A nanobody against a Deinococcus PqqD family protein

An aspartate on one of the target's helices places a negative charge right beside a patch of valines and leucines. The target is a PqqD family protein from Deinococcus, and the binder is a nanobody. All structures and binding outcomes here come from computer prediction, and none is measured in the lab.

Target sequence: MNQKYEVNPDVLVTDLDDELALLDPHTSRMYTLNAVGRAIWQALRVGGKREDQLVQVVTQEFDVAASQAQADIRTLLGDLDREGLVRRV

Starting nanobody: QVQLQESGGGLVQTGGSLRLSCKASGRTSNVYNPAWSRQAPGKQREFVASIRWRDGGTYYSGSVKGRFTVSRDNAKETVYLQMNDLKPEDSAVYYCAAATSDINIFSMSDEIYWGRGTQVTVSS

Predicted starting complex, target first:
Amino acid sequence: MNQKYEVNPDVLVTDLDDELALLDPHTSRMYTLNAVGRAIWQALRVGGKREDQLVQVVTQEFDVAASQAQADIRTLLGDLDREGLVRRV
Amino acid sequence: QVQLQESGGGLVQTGGSLRLSCKASGRTSNVYNPAWSRQAPGKQREFVASIRWRDGGTYYSGSVKGRFTVSRDNAKETVYLQMNDLKPEDSAVYYCAAATSDINIFSMSDEIYWGRGTQVTVSS
């Protein structure tokens, strides 16, 4: 619960309307985040965030149950961490 | 691969309702996290709603809160957008999209498929 995440600064970012494209220059892998994932990424770019802080960002911008957002954010952070796109701090 | 076909758009009065459909065809076992976005003339495309295929979890833009409902029919491989209490600012081309990866509703995906869009026009 105190775990913070921050974006990997090496990741290159391009806006695609309501989506976000991420490029890892070390692996050449490209990823697309939808509108909700984009909002999470942008919040992380401002500075390190805990999971509960990201839940507040998502529920403020989107109509979604907080428990659903929390589970989904946990999954996304795990996937981003596994791919090296975010760091635990 | 996957093809997406939207239908149900049209002209409607302010306060009216429309139901959009998005039918997936082709290799539909690769269709995850269907979503609706919309684009008005001169504006960027914006997110409207999404539904996770696996469990039906939904997200909506705050701009459509309480007025739109996204739903799915797995047997028909179809996603719907029920739009109620329509306003002139809802006028746009509505696009259906689907990701090829079931990572999560936020979708980290190598590929996203888009439909051709269906026009919704809300008159005053």

Numbering runs sequentially along each chain and follows no antibody scheme. That aspartate is the target's Asp72, which in the starting model meets the binder's Arg52 and Tyr59, both in CDR2. The binder's CDR3 lies across the neighbouring helices and a strand, while its framework reaches the target's loops around Asp18 and Phe62. Each variant is compared with the parent sequence, meaning the best design up to that point. All changes are in the binder.

1. With Arg52Pro in CDR2 and Ser109Ile in CDR3, the variant is predicted to be a much weaker binder. In the parent, Arg52 forms a salt bridge with the target's Asp72, and Ser109 only grazes the strand from Met30 to Thr32. The variant cannot be placed reliably on the target. Proline removes a charge and constrains the backbone, but neither change can be blamed alone, and both are dropped.

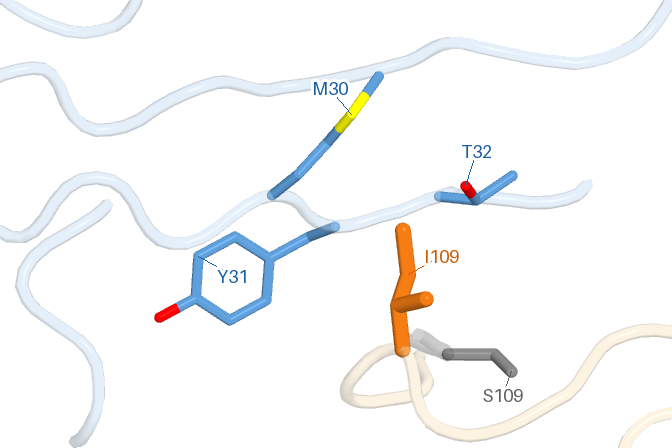
Ser109Ile is laid onto the earlier pose near the target's Met30, Tyr31 and Thr32, with the old side chain gray, the new one orange and target residues blue. The close-ups each come from a single predicted structure, whose polar contacts are dashed; the discussion ignores those that don't recur across predictions.

2. In silico, Asp102Phe should raise affinity for the target. The aspartate at this CDR3 position has no consistent partner, and the phenylalanine just brushes the target's Asn34. So little contact hardly explains the gain, which may instead come from removing a negative charge near an acidic surface. This variant becomes the parent sequence.

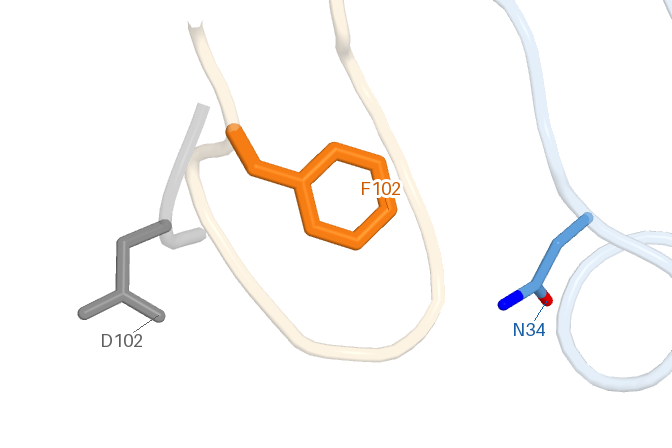
Asp102Phe is shown with the target's Asn34.

3. Computationally, the binder carrying Phe106Ala compares favorably with its parent. Phe106, in CDR3, has a backbone hydrogen bond to the target's Asn34 and rests against Val36, Gly37, Ile40, Asp72, Ile73 and Leu76. Alanine only skims Met30 and Tyr31, on a different part of the site. Losing so much packing does not account for an improvement, though the loop may settle better without the ring. The change is carried forward.

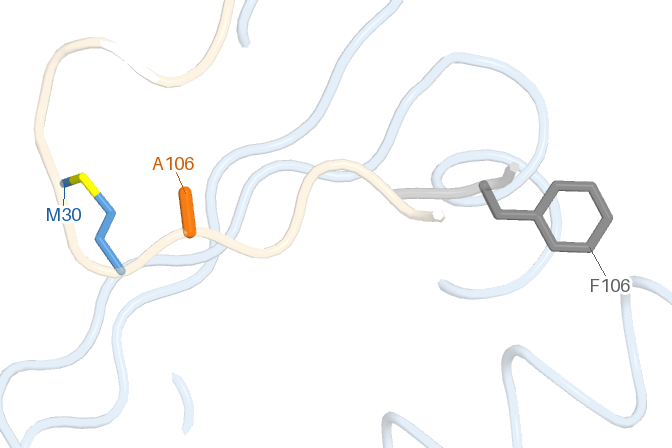
Phe106Ala is shown near the target's Met30, with the old binder laid onto the new pose.

4. For Gly57Glu together with Ile103Ala, predicted affinity is sharply down. In the parent, Gly57 of CDR2 lightly touches the target's Gln68, and Ile103 of CDR3 lies against Leu76 and Asp79. No trustworthy complex emerges for the variant. Either the added acid or the lost hydrophobic bulk could be responsible, and neither change is kept.

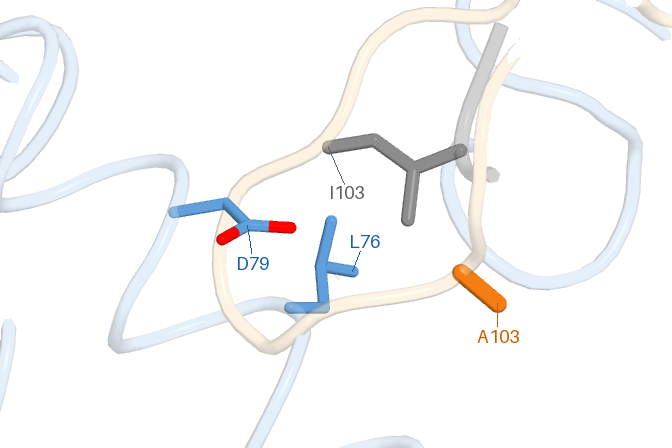
Ile103Ala is laid onto the earlier pose beside the target's Leu76 and Asp79.

5. When Ile105Trp is introduced, predicted binding is weakened. The parent's isoleucine, in CDR3, leans on the target's Tyr31. Tryptophan instead forms a backbone hydrogen bond with Asn34 and lies against Asn34, Val36, Gly37, Asp72 and Leu76, much where Phe106 used to sit. The pose shifts, and the binder's Ser107 gains a backbone bond to the target's Thr32. Again, a large ring in this spot brings more contacts without a better prediction, and Ile105 stays.

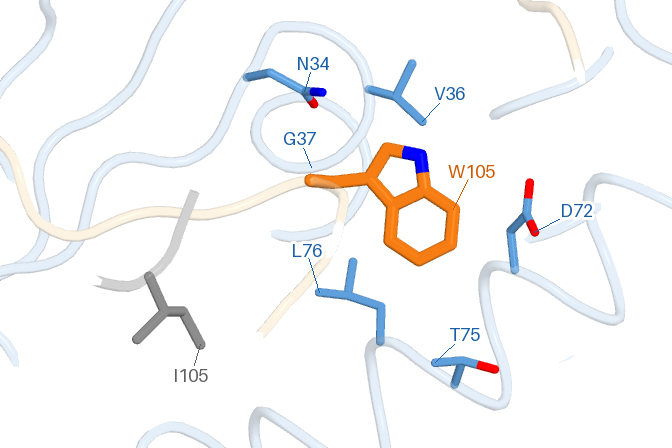
Ile105Trp is shown with the target's Asn34, Val36, Gly37, Asp72 and Leu76, with the old binder laid onto the new pose.

6. Once Tyr59Arg is in place, the binder is expected to hold the target far more loosely. Tyr59 nestles against the target's Val36, Phe62 and Val64, and also touches and hydrogen-bonds to Asp72. Arginine could in principle pair with that aspartate, but it is probably a poor match for the hydrophobic residues. The model finds no dependable pose, and the parent stands.

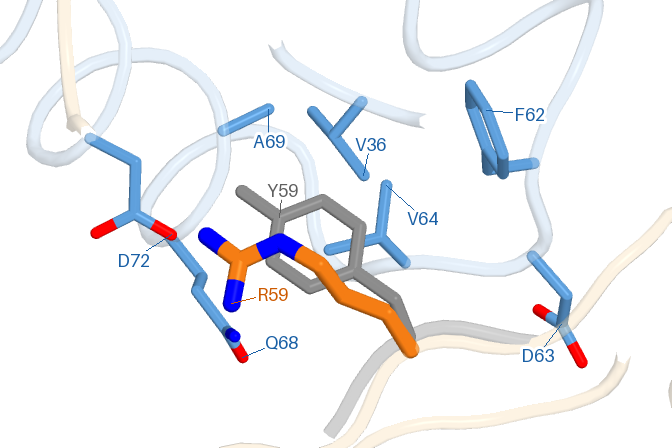
Tyr59Arg is laid onto the earlier pose among the target's Val36, Phe62, Val64 and Asp72.

7. As a variant of the parent sequence, Thr58Asp is a much weaker binder in the model. This CDR2 residue hydrogen-bonds through its backbone to the target's Gln68, both before and after the change. The contacts therefore do not explain the loss. An extra negative charge facing an acidic target may contribute, and threonine is retained.

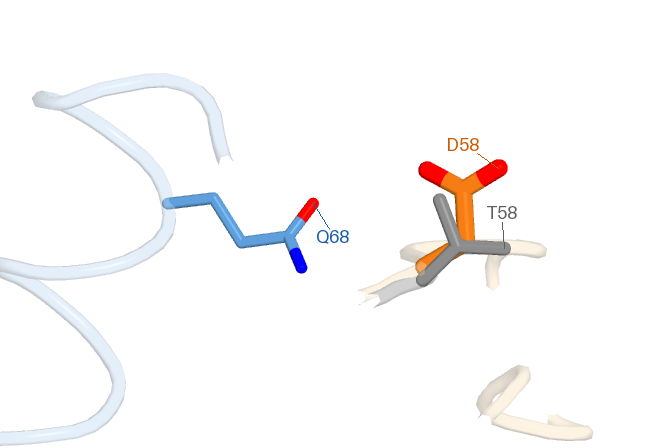
Thr58Asp is shown with the target's Gln68.

8. By prediction, Ile105His should lower affinity. Histidine gives up the isoleucine's contact with the target's Tyr31 and makes only glancing contact with Asp79 and Glu83. Since tryptophan also leaves Tyr31 and also fares worse, an aliphatic side chain seems to suit this part of the loop better than a ring. The parent is unchanged.

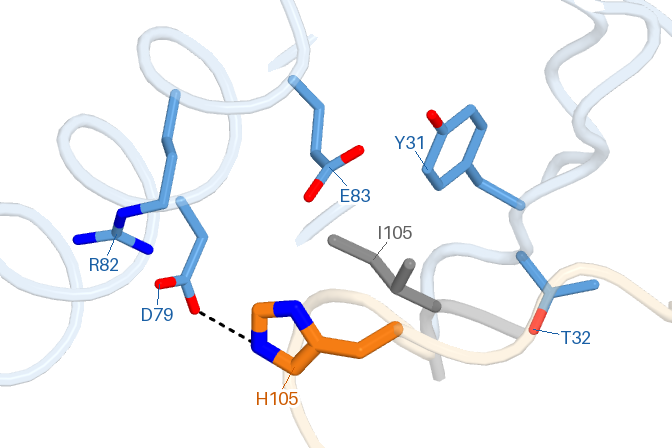
Ile105His is shown with the target's Tyr31, Asp79 and Glu83.

9. The binder carrying Arg52Asp is computed to compare very unfavorably with its parent. The salt bridge to the target's Asp72 gives way to two negative charges close together, which probably repel in this pose. The binder shifts, with its Phe47 leaving the target's Asp18 and its Thr58 losing the bond to Gln68. In CDR3, Asn104 gains a backbone bond to the target's Asn34, and Ile105 meets Val36 and Gly37, evidently without making up the loss. Arg52 stays.

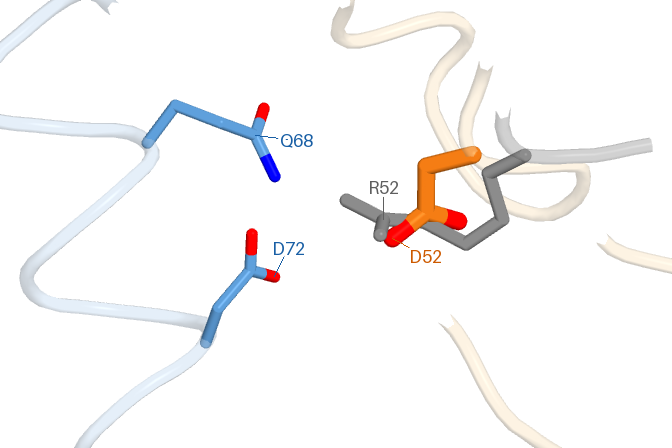
Arg52Asp is shown with the target's Gln68 and Asp72.

10. With Thr58Tyr, predicted affinity is down. The backbone hydrogen bond to the target's Gln68 disappears, and the tyrosine merely brushes Asp63 and Val64. The ring may be too bulky here, although the aspartate variant shows that keeping the bond is not sufficient either. The change is discarded.

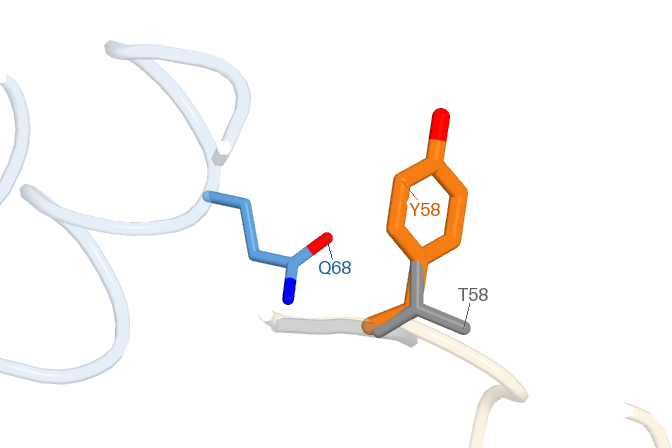
Thr58Tyr is shown with the target's Gln68.

11. When Tyr59Phe is introduced, modelled binding is greatly weakened, and the binder's placement becomes uncertain. Phenylalanine retains the ring that lies against the target's Val36, Phe62 and Val64, but lacks the hydroxyl that bonds to Asp72. Because only that group differs, the hydrogen bond appears to matter a great deal. Tyrosine is kept.

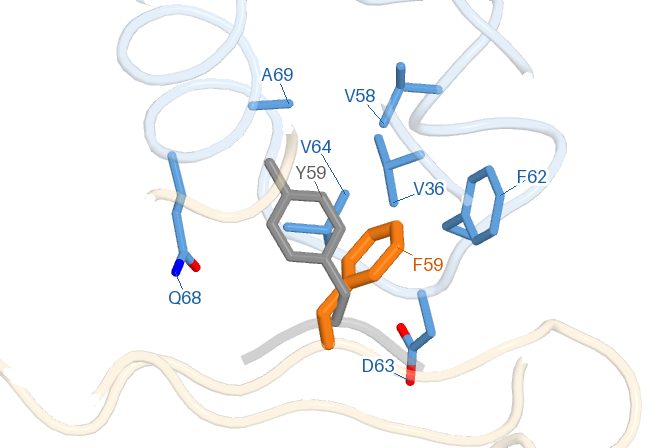
Tyr59Phe is shown with the target's Val36, Val58, Phe62 and Val64.

12. With Gly57Phe in place, the binder is predicted to bind far more loosely. Glycine only just reaches the target's Gln68, and the variant yields no reliable complex to inspect. Glycine takes little room and allows unusual backbone angles, either of which CDR2 may need. That would also fit the earlier variant containing Gly57Glu. The parent stands.

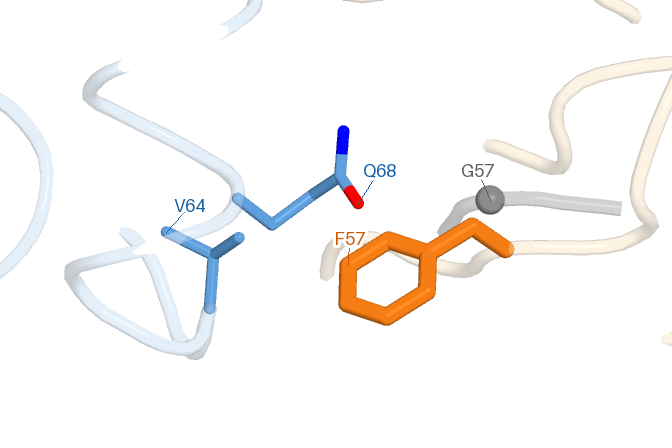
Gly57Phe is shown with the target's Val64 and Gln68.

13. The Phe102Glu variant is predicted to be a much weaker binder than its parent. The phenylalanine now lightly touches the target's Asp79, whereas glutamate finds no lasting partner. The pose moves, and the binder's Phe47 loses contact with the target's Asp18. Both aspartate and glutamate thus fare worse than phenylalanine, suggesting that an acid is unwelcome near this acidic helix. Phe102 remains.

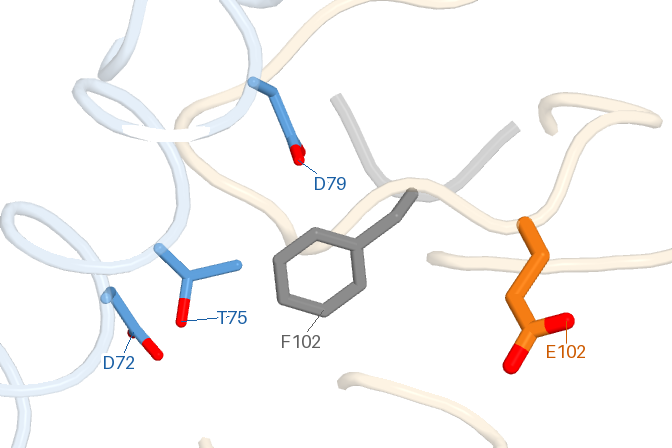
Phe102Glu is shown with the target's Asp72, Thr75 and Asp79.

14. In silico, Thr58Asn should lower affinity, even though the backbone bond to the target's Gln68 survives. The loss is smaller than with aspartate, consistent with an added penalty for charge. Aspartate, tyrosine and asparagine all lack threonine's branching next to the backbone, which may help keep this segment extended. Threonine stays.

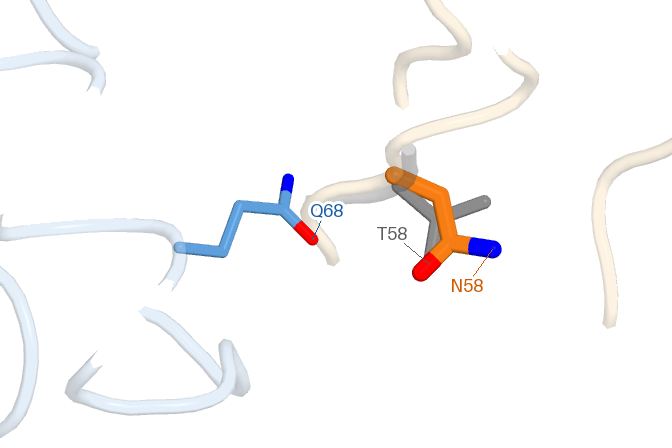
Thr58Asn is shown with the target's Gln68.

15. Computationally, the binder carrying Ile112Arg compares favorably with its parent. Isoleucine, late in CDR3, rests on the target's Thr32. Arginine instead lies along Glu19 and forms a salt bridge with it. A long, positively charged side chain suits this acidic edge of the site, which plausibly explains the gain. This variant becomes the parent sequence.

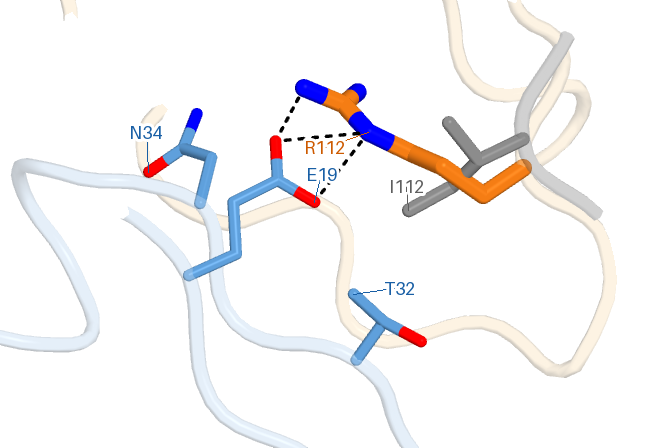
Ile112Arg is shown with the target's Glu19, Thr32 and Asn34.

16. For Arg52Asp, now made in the parent that carries Arg112, predicted affinity is about level. The salt bridge to the target's Asp72 is lost, as is the contact between the binder's Phe47 and the target's Asp18. This time, however, Asp52 has no steady contact with the target, so it may escape the earlier repulsion. The cost of the change evidently depends on the rest of the binder. With no gain, Arg52 is retained.

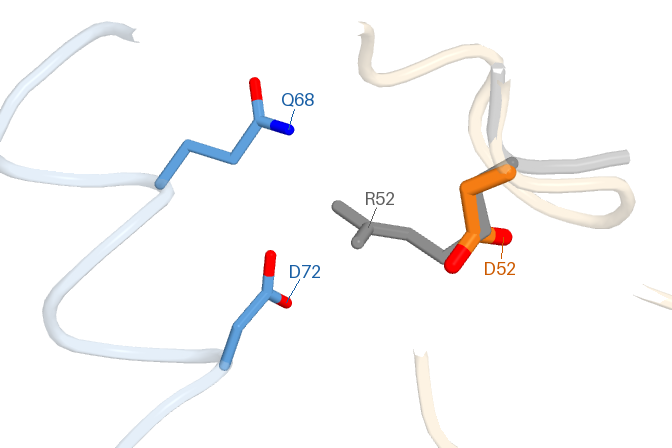
Arg52Asp is shown with the target's Gln68 and Asp72.

17. When Tyr59Asp is introduced, predicted binding is severely weakened, and no credible pose is found. Aspartate removes the ring from the target's Val36, Phe62 and Val64, and would put an acid near Asp72. Together with the arginine and phenylalanine variants, this suggests that the position needs both ring and hydroxyl. Tyr59 stays.

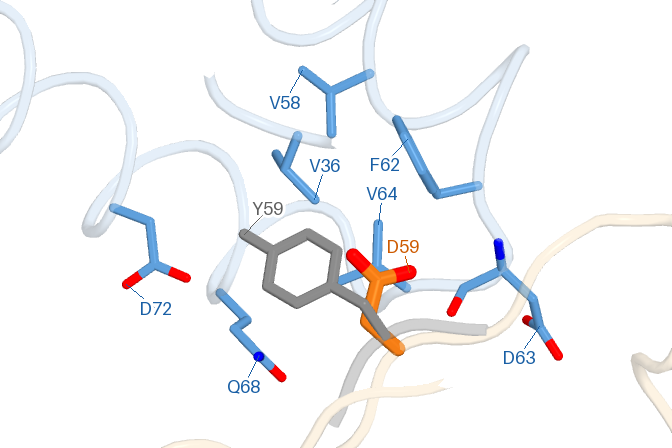
Tyr59Asp is laid onto the earlier pose among the target's Val36, Phe62, Val64 and Asp72.

18. Once Arg54Ser and Asn104Phe are both in place, the binder is expected to bind more tightly. Position 54, in CDR2, has no stable contact before or after. Asn104, in CDR3, has none either, but phenylalanine settles among the target's Tyr31, Leu33, Leu76, Asp79, Leu80, Glu83 and Leu85. The pose shifts: the binder's Phe102 and Ile103 gain backbone bonds to the target's Asn34, and Tyr59 reaches Gln68. Meanwhile the binder's Ser37, Arg45 and Phe47 lose their hydrogen bond, salt bridge and packing, respectively, with the target's Asp18. Burying the ring is a plausible source of the gain, but neither change is tested alone. Both are carried forward.

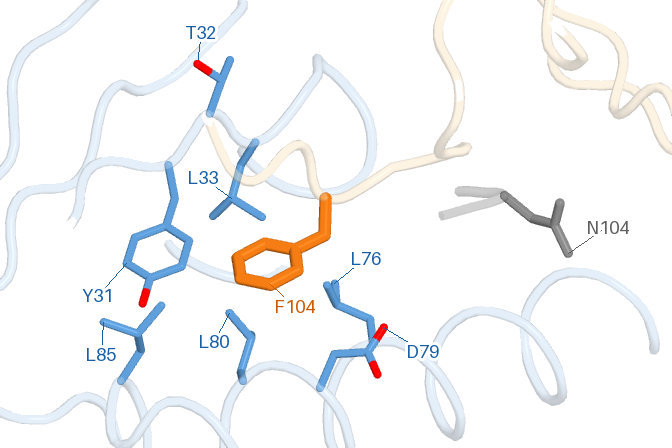
Asn104Phe is shown with the target's Tyr31, Leu33, Leu76, Leu80 and Leu85, with the old binder laid onto the new pose.

The best design overall carries Arg54Ser, Asp102Phe, Asn104Phe, Phe106Ala and Ile112Arg. It is predicted to bind far better than the starting nanobody, and its interface is modelled with confidence.

Final nanobody: QVQLQESGGGLVQTGGSLRLSCKASGRTSNVYNPAWSRQAPGKQREFVASIRWSDGGTYYSGSVKGRFTVSRDNAKETVYLQMNDLKPEDSAVYYCAAATSFIFIASMSDERYWGRGTQVTVSS

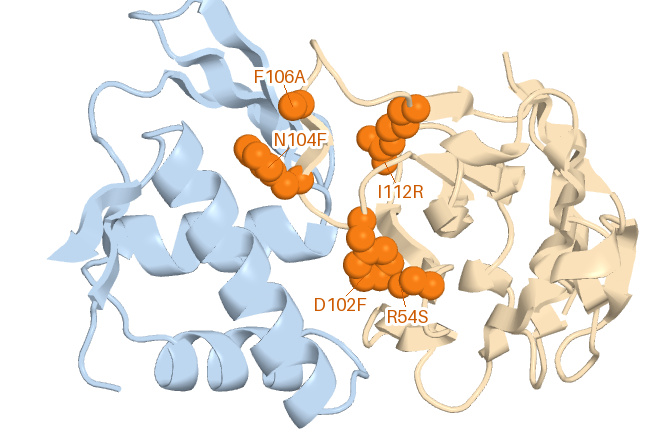
The final complex shows the target in pale blue and the binder in pale orange, with side chains that differ from the start as orange spheres.

Against this target, the predictions favor a tyrosine at binder position 59, with its ring against the target's Val36, Phe62 and Val64 and its hydroxyl bonded to Asp72. Nearby they favor Gly57 and Thr58. Arg52 supplies a salt bridge to Asp72, though its importance varies with the parent. In the framework, Phe47 covers the target's Ala35 and Phe62, and Tyr60 pairs with the backbone of Asp63.

In CDR3, the favored design has hydrophobic side chains at 102 through 105 and a small one at 106. Ile103 lies against the target's Val36 and Leu76, Phe104 occupies the patch around Leu33, Leu80 and Leu85, and the loop's backbone bonds to Met30, Thr32 and Asn34. An arginine at 112 matches the target's Glu19.

The predictions argue against acids at binder positions 58, 59 and 102, against rings at 57, 58 and 105, and against giving up the hydroxyl of Tyr59. They also warn against adding bulk simply to make more contacts, since alanine at 106 is predicted to do better than a well-packed phenylalanine.